Nanobody substitutions against a Flavobacterium cupin domain protein

The starting design is a 124-residue nanobody (VHH) directed at a cupin domain protein from Flavobacterium. It has no well-defined position on the target in the predictions, so none of its contacts can be assigned reliably. All structures and effects described here come from computational predictions assessed at the interface, not from measurement.

Target sequence: MAIKEAIAELELKGDPVAKLMHKGIAFKVIVLAFKKGMTLKEHKTSVPTKLTVMNGKVNYIGASWNKIIDKYEEFDIPLEEIHAVEALEDSLCILIQGYRN

Starting nanobody: QVQLVESGGGLVQAGGSLRLSCAASGFTIRFHSMGWYRQAPGKQRELVAAIRPAGTTEYGDSVKGRFTISRGNAKNTVYLQMNSLSVEDTAVYYCARASSYAVDLRNEGNYDYWGQGTQVTVSS

This is the structural model for those sequences.
């Protein structure tokens, strides 16, 4: 019950919550939940990752640019680029991550 | 090491203007919410202005319309433009970085790093 657990944990903790929903041979699926105003700290993503906003709105912040990703939109996260993610609304996102070949 | 260094404070006549700067080091301000707080003698520290990574701003009720928070990401610096100053604006002004966990930027407990402060004195 990854979504339910993420929402419940989000109410108890003060930072964004990530929960593994599925781990398969070819890919994994992660639920990412935010309260409005929370920021997932700056980091790099080293495997192919697609972020989908199921509810809310987030701001992908790159080193010199940003992109607002609205409800039901998808975004391929640039590999090896430092970035953060800011919630502009209470948000529920799905990350689909591959593996390195 | 995270450091925040305020500058630009001083003595100014009522009705005047002043611009504060907060130079940040040890982190990149582009990724963080930043705030200006102030504390007058005998009073609790209060929010003056805050800015989120997306550029969304908040202001304390008593400064709204007179003060403007902005940032220069290339210079890693947060600014506070203060116009139409009055004696009630006399305080020590602090720059602060919000925790990435911060939901409420009006709660000073949500800030994990603070500058030393700069004195602003408004004379009548």
């Amino acid at each position: 019950m990854a979504i339910k657990e993420a929402i419940a944990e989000l109410e108890l903790k003060g930072d964004p919550v990530a929960k593994l929903m599925h781990k398969g041979i070819a890919f994994k699926v992660i639920v990412l939940a935010f309260k409005k105003g929370m920021t997932l700290k700056e980091h790099k993503t080293s495997v192919p990752t697609k972020l989908t906003v199921m509810n809310g709105k987030v701001n992908y912040i790159g080193a010199s640019w940003n992109k607002i990703i609205d409800k039901y939109e998808e975004f391929d996260i640039p590999l090896e680029e430092i970035h953060a993610v800011e919630a502009l609304e209470d948000s529920l996102c799905i990350l689909i991550q591959g593996y390195r070949n | 090491q995270v450091q925040l260094v305020e500058s630009g404070g001083g003595l100014v006549q009522a009705g005047g203007s002043l611009r504060l700067s907060c130079a940040a080091s040890g982190f990149t301000i582009r990724f963080h919410s930043m705030g200006w707080y102030r504390q007058a003698p005998g009073k609790q520290r209060e929010l003056v202005a805050a800015i989120r990574p997306a550029g969304t701003t908040e202001y304390g009720d008593s400064v709204k319309g007179r003060f403007t928070i902005s940032r220069g990401n290339a210079k890693n610096t947060v600014y506070l433009q203060m116009n139409s100053l009055s004696v009630e604006d006399t305080a020590v002004y602090y720059c602060a970085r919000a925790s990435s966990y911060a939901v409420d930027l009006r709660n000073e407990g949500n800030y994990d790093y603070w500058g030393q402060g700069t004195q602003v004195t408004v004379s009548s």

Residues are numbered sequentially along each chain, not by an antibody scheme. Every substitution is in the nanobody, and each mutant is built on and compared with the current lead, the best design up to that point.

1. S100L/Y101N changes two neighbours in CDR3, neither with a known target partner, making the first more hydrophobic and the second smaller and more polar. In the computational screen, the pair is predicted to weaken binding. The mutant has no settled position either, so contacts cannot explain the loss. The starting design remains the current lead.

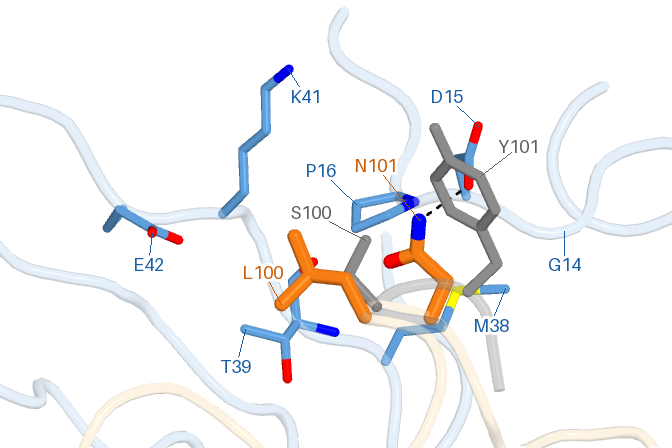
S100L/Y101N, with old side chains in gray, new ones in orange and target residues, including D15, P16, T39 and K41, in blue. The close-ups each come from a single predicted structure, whose polar contacts are dashed; a bond that most other predictions lack is treated as absent in the text.

2. R30S/R52N replaces arginines in CDR1 and CDR2, both without assigned contacts, with short, neutral polar residues. If we introduce the pair, the prediction is looser binding. Placement stays uncertain, and the loss cannot be traced to one arginine or the other.

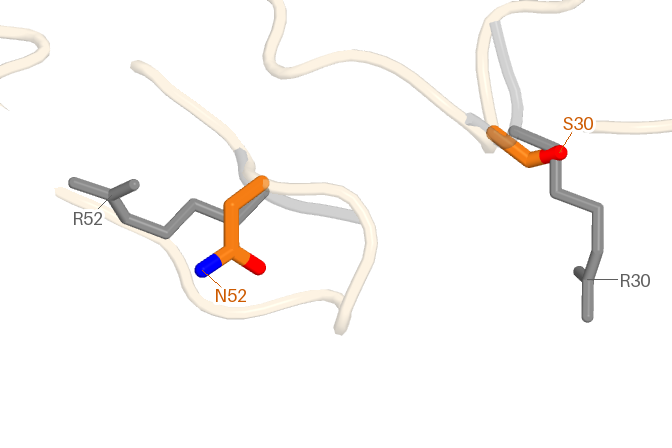
R30S/R52N, with the old nanobody laid onto the new pose and no target residue close enough to draw.

3. R30H changes the CDR1 arginine alone, trading a long, charged side chain of unknown contacts for a shorter, mostly neutral ring. It makes predicted binding weaker. No reliable interface emerges, although the result suggests that arginine's reach or charge is useful here.

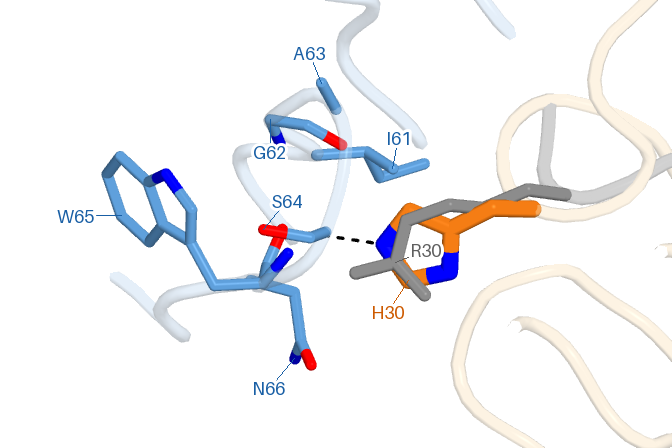
R30H beside target residues I61 through N66.

4. S100K/Y101F adds a positive charge to CDR3 and removes the tyrosine hydroxyl, at positions with no established partners. The binder bearing both is expected to stick to the target worse than the current lead. Its orientation is unresolved, and so is the cause.

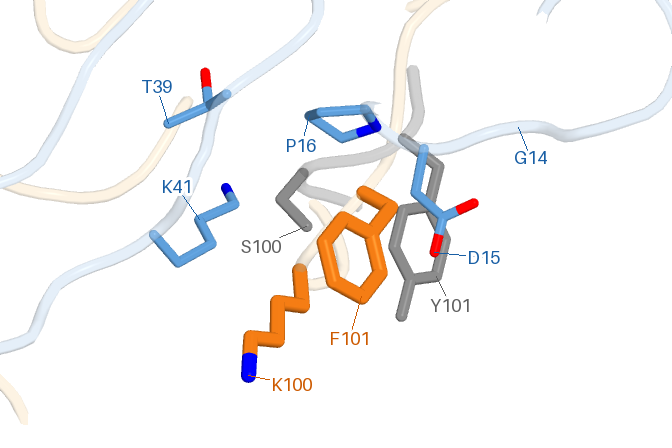
S100K/Y101F with target residues G14, D15, P16, T39 and K41.

5. R30Y/F31V puts an aromatic ring at one CDR1 position and takes one from the next, where neither original residue has defined contacts. The variant's computed affinity decreases. It too lacks a dependable pose, and either substitution could be responsible.

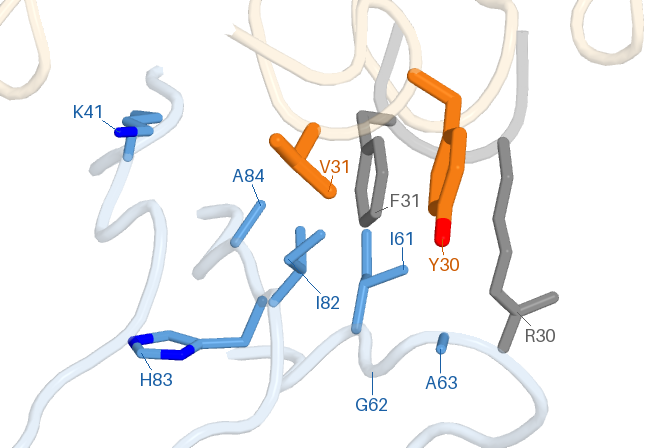
R30Y/F31V among target residues including I61, G62, I82, H83 and A84.

6. P53L/V103Y exchanges a rigid CDR2 proline for leucine and a compact CDR3 valine for tyrosine. What the originals touch is unknown at this stage. The screen predicts that the pair weakens binding. Both side chains grow, but without a trustworthy placement there is no basis for blaming a clash.

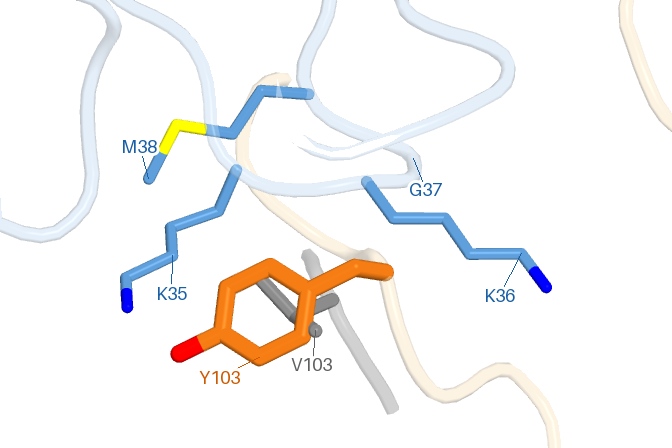
V103Y beside target residues K35, K36, G37 and M38.

7. F31I/Y101L turns aromatic residues in CDR1 and CDR3, again without assigned partners, into branched aliphatic ones. With these introduced, the model shows looser binding. Both positions can still offer hydrophobic surface, but the complex remains too uncertain to show which ring is missed, if either.

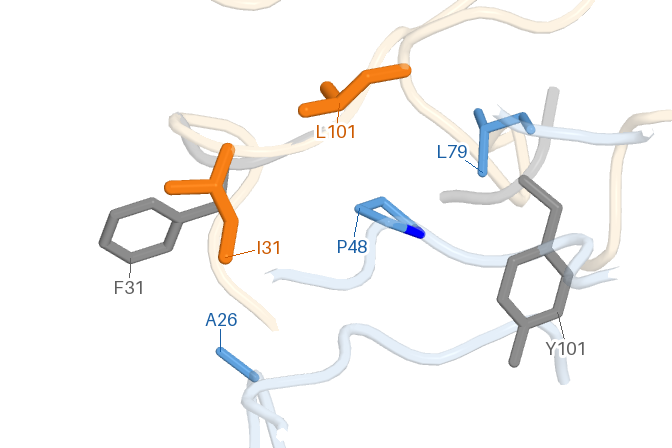
F31I/Y101L, with the old nanobody laid onto the new pose and target residues A26, P48 and L79 drawn.

8. R52S/Y101L removes a charge from CDR2 and a ring from CDR3, neither tied to a target residue so far. Together they make modelled binding weaker. No settled interface is available to account for this, and the starting design is still the current lead.

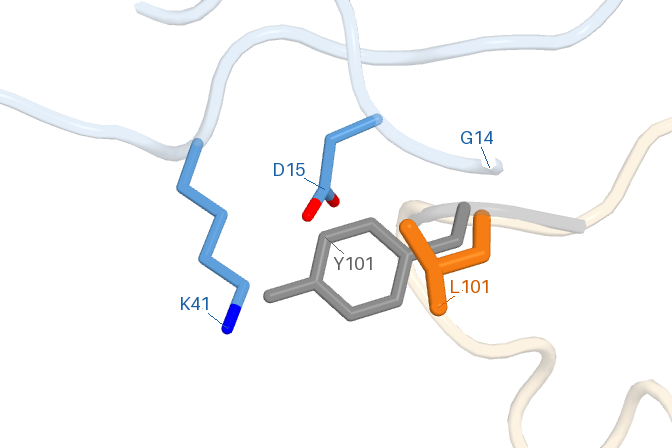
Y101L with target residues G14, D15 and K41.

9. A54H replaces a CDR2 methyl group, which has no assigned contact, with an imidazole ring able to donate and accept hydrogen bonds. The binder bearing it is predicted to stick better than the current lead. The nanobody now takes up a well-defined position. Its H54 hydrogen-bonds to target E86 through both backbone and side chain, and rests against target E86 and L88. Histidine probably suits this spot because it can pair with the carboxylate on a strand while offering a flat face to the nearby leucine, which alanine's side chain cannot do. A54H is carried forward.

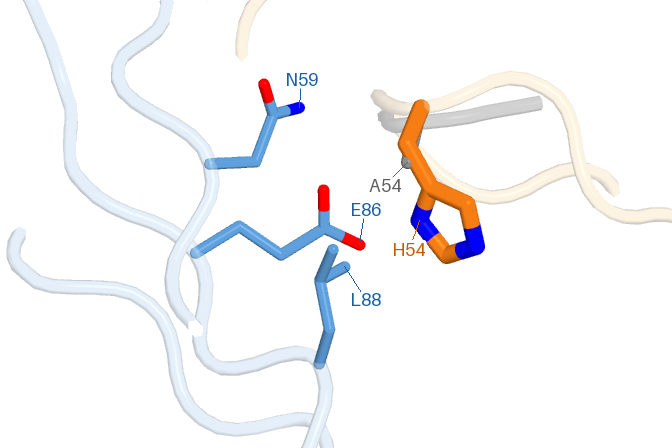
A54H with target residues N59, E86 and L88.

10. R52K keeps the positive charge of a CDR2 arginine that only grazes target G37 and E86. The variant's predicted affinity decreases sharply, and the defined pose is lost. Such light contacts do not explain so large an effect. One possibility is that the broad guanidinium group supports the nanobody's loops in a way lysine cannot, which would also fit the earlier paired losses with asparagine and serine here. R52 stays.

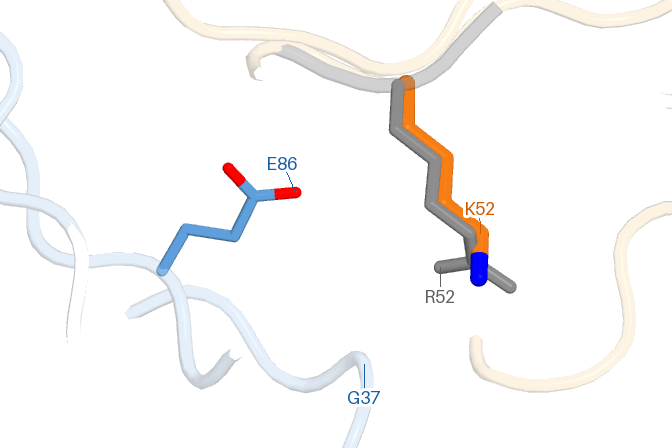
R52K with target residues G37 and E86.

11. H32Y enlarges a CDR1 residue that hydrogen-bonds to E42, in a target loop. In the screen, it is predicted to strengthen binding. Y32 retains a hydrogen bond to that glutamate and also lies against it. The likely benefit is that tyrosine provides both a donor for the carboxylate and a larger ring to cover the side chain. H32Y joins A54H in the current lead.

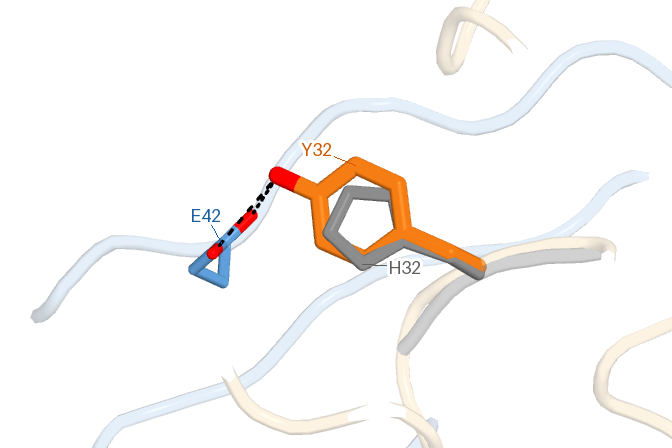
H32Y beside target residue E42.

12. V103L lengthens a CDR3 side chain that just brushes target K36 and M38. If we introduce it, we see looser predicted binding. L103 sits against target G37 and M38, and nanobody Y101 gains contact with target T39, so the added contacts do not account for the result. A shorter, beta-branched residue may better preserve the shape of the loop beside this strand. Valine is retained.

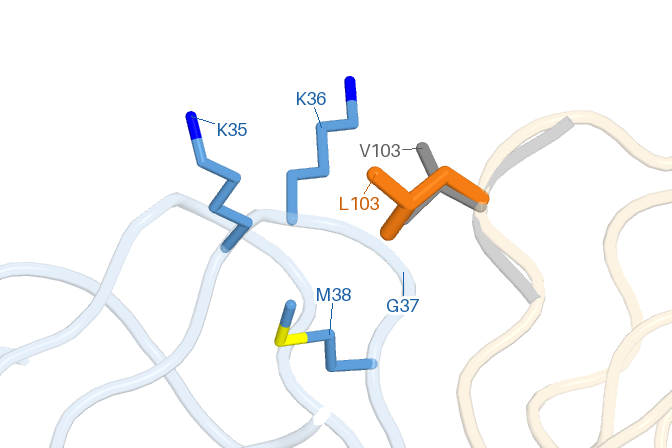
V103L beside target residues K35 through M38.

13. R30W alters a CDR1 arginine that, in the current lead, lies along target I61, A63, S64 and W65 and hydrogen-bonds to the backbone of G62, A63 and W65. The substitution makes computed binding much weaker, and the nanobody no longer docks in a reliable position. Arginine probably fits because its flexible chain brings several donors to the backbone carbonyls of this target loop. Tryptophan cannot reproduce that arrangement, nor could the serine, histidine or tyrosine tried earlier. R30 is kept.

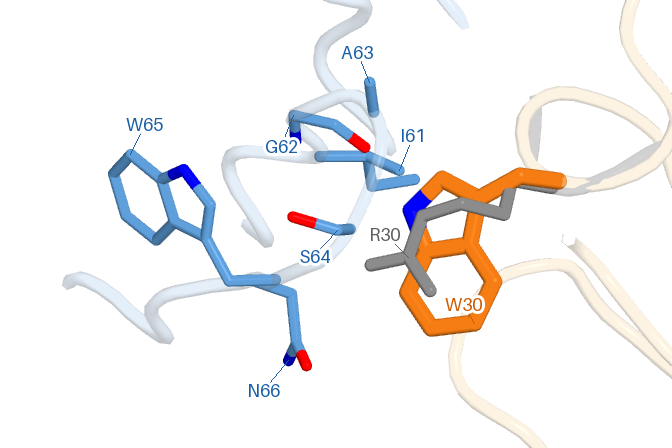
R30W beside target residues I61 through N66.

14. S100P/A102R changes two CDR3 residues. S100 makes a backbone-to-backbone hydrogen bond with target T39 and rests on T39 and K41, while A102 has only glancing contact with target G37. The binder bearing both is predicted to stick far better than the current lead. P100 preserves the serine's contacts, R102 forms a salt bridge with target D15 and a hydrogen bond to the backbone of G14, and nanobody V103 settles against target G37. Arginine plausibly adds an anchor on the acidic loop, while proline may stiffen CDR3 in a suitable shape. Neither is tested alone, so their shares are unknown. Both are carried forward.

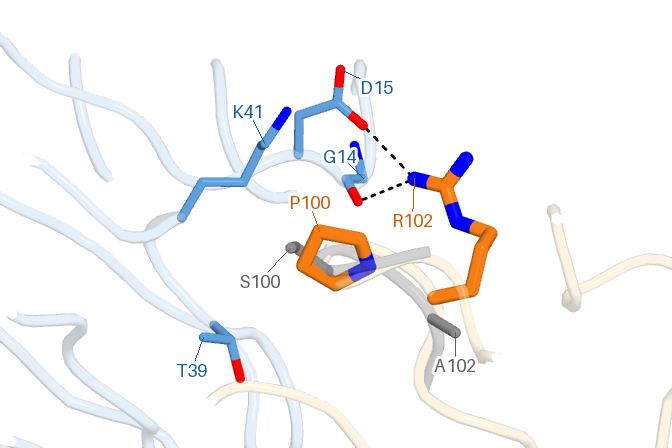
S100P/A102R with target residues G14, D15, T39 and K41.

15. F31I/P53L replaces two ring-shaped side chains with branched ones. F31 in CDR1 nestles among target E42, I61, G62, I82, H83 and A84, and P53 in CDR2 lies against target I61 and E86. The variant's modelled affinity falls steeply, and its placement becomes uncertain. Isoleucine may fill the phenylalanine's site poorly, or leucine may disturb the loop that presents nanobody H54. Each has also appeared in an earlier unfavorable pair, but neither is isolated. The current lead is unchanged.

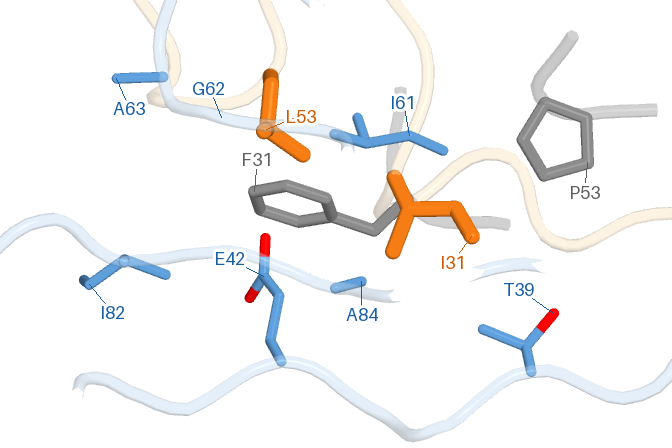
F31I/P53L among target residues including E42, I61, G62, I82 and A84.

16. V103Y puts a large aromatic residue where the CDR3 valine now rests on target G37 and M38. The screen predicts that it greatly weakens binding. Y103 contacts target K36 and G37, and nanobody Y101 picks up target K41. However, nanobody P100 no longer packs against target T39, and R102 loses both its salt bridge to target D15 and its hydrogen bond to G14. The ring seems to displace CDR3 from its other partners, in keeping with the milder penalty for leucine here. The substitution is dropped.

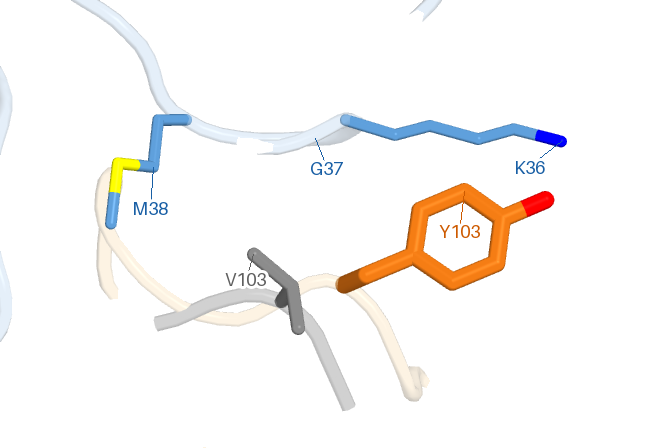
V103Y with target residues K36, G37 and M38.

17. Y101N/R102L changes the CDR3 residues facing the target's G14 to P16 loop. Y101 lies on target D15 and P16, and R102 bonds to G14 and D15. With the pair introduced, the prediction is much looser binding. N101 touches target G14 and D15 and hydrogen-bonds to D15, but L102 finds no lasting partner. A neutral hydrogen bond probably cannot make up for the lost salt bridge and aromatic packing, although the two losses cannot be separated. Neither substitution is kept.

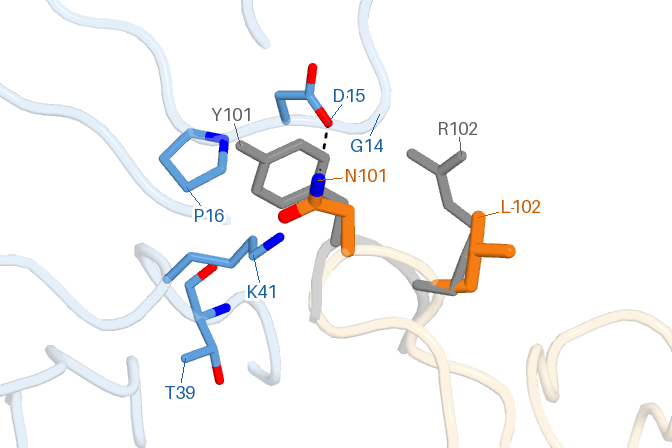
Y101N/R102L with target residues G14, D15, P16, T39 and K41.

18. Y32H/V103L restores histidine where the CDR1 tyrosine bonds to and covers target E42, and lengthens the CDR3 valine lying on target G37 and M38. The pair makes predicted binding far weaker, leaving no dependable pose. This agrees with the single comparisons, which favor tyrosine over histidine at 32 and valine over leucine at 103, so both substitutions probably contribute. The current lead stands.

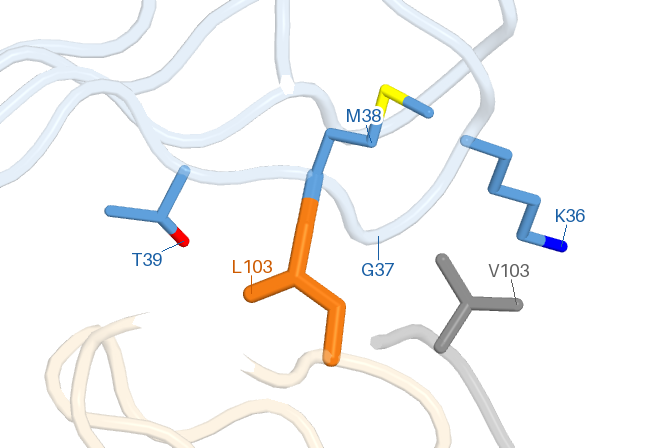
V103L beside target residues K36 through T39.

19. S99N/V103T changes a CDR3 serine with no persistent target contact and gives the valine on target G37 and M38 a polar replacement of similar shape. The binder bearing both is expected to stick better than the current lead. N99 likewise has no steady partner on the target, and T103 touches the same residues as valine, so the contacts leave the gain unexplained. Threonine's compact, branched shape may suit a partly exposed site, or asparagine may help shape the loop. Both substitutions are kept.

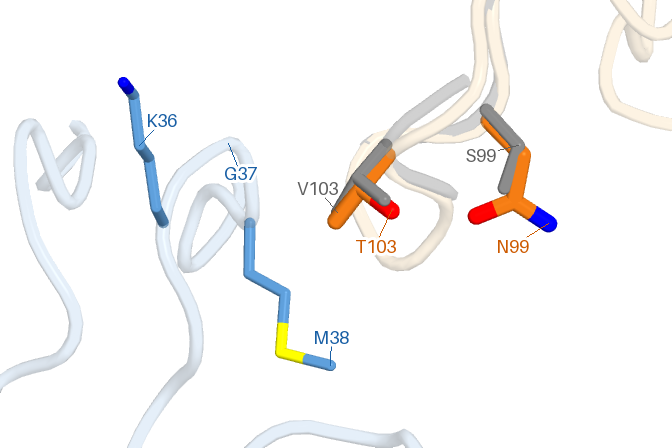
S99N/V103T with target residues K36, G37 and M38.

The best design overall is mutant 19, which carries H32Y/A54H/S99N/S100P/A102R/V103T. It is predicted to bind far better than the starting nanobody, and its interface is modelled with confidence.

Final nanobody: QVQLVESGGGLVQAGGSLRLSCAASGFTIRFYSMGWYRQAPGKQRELVAAIRPHGTTEYGDSVKGRFTISRGNAKNTVYLQMNSLSVEDTAVYYCARANPYRTDLRNEGNYDYWGQGTQVTVSS

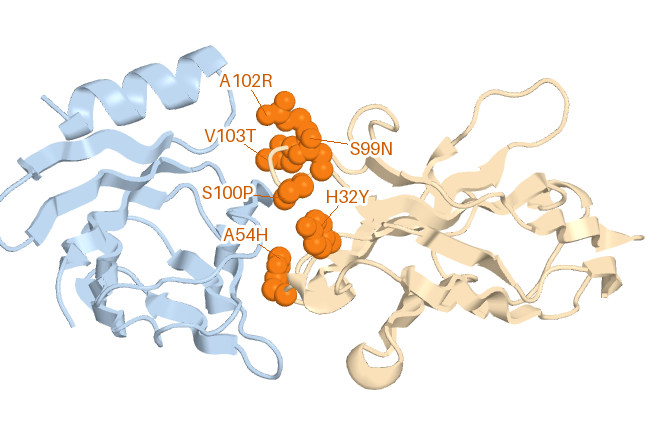
The whole final complex, with the target in pale blue, the nanobody in pale orange and the side chains that differ from the start as orange spheres.

Against this target, the predictions favor a binder that pairs hydrogen-bond donors with the target's acidic residues and exposed backbone. The clearest cases, each supported by a single substitution, are histidine at nanobody position 54, facing target E86 and L88, and tyrosine at 32, facing target E42. Both combine a polar bond with ring packing. Arginine is preferred at 30, where it engages the backbone of the target's G62 to W65 loop, and at 52, despite little direct contact. Phenylalanine at 31 and proline at 53 supply packing around target I61, though the evidence for them comes only from paired changes.

In CDR3, the favored arrangement is proline at 100 against target T39 and K41, tyrosine at 101 over target D15 and P16, and arginine at 102 reaching target D15 and G14, all judged from pairs. Position 103 does best with a small, beta-branched side chain against target G37 and M38, either valine or, together with asparagine at 99, threonine.

The predictions argue against leucine or tyrosine at 103, against trading the aromatic rings at 31 and 101 for smaller groups, and against replacing the arginines at 30, 52 and 102, even with lysine at 52. A new local contact is not enough to favor a substitution, particularly when neighbouring residues lose their own partners.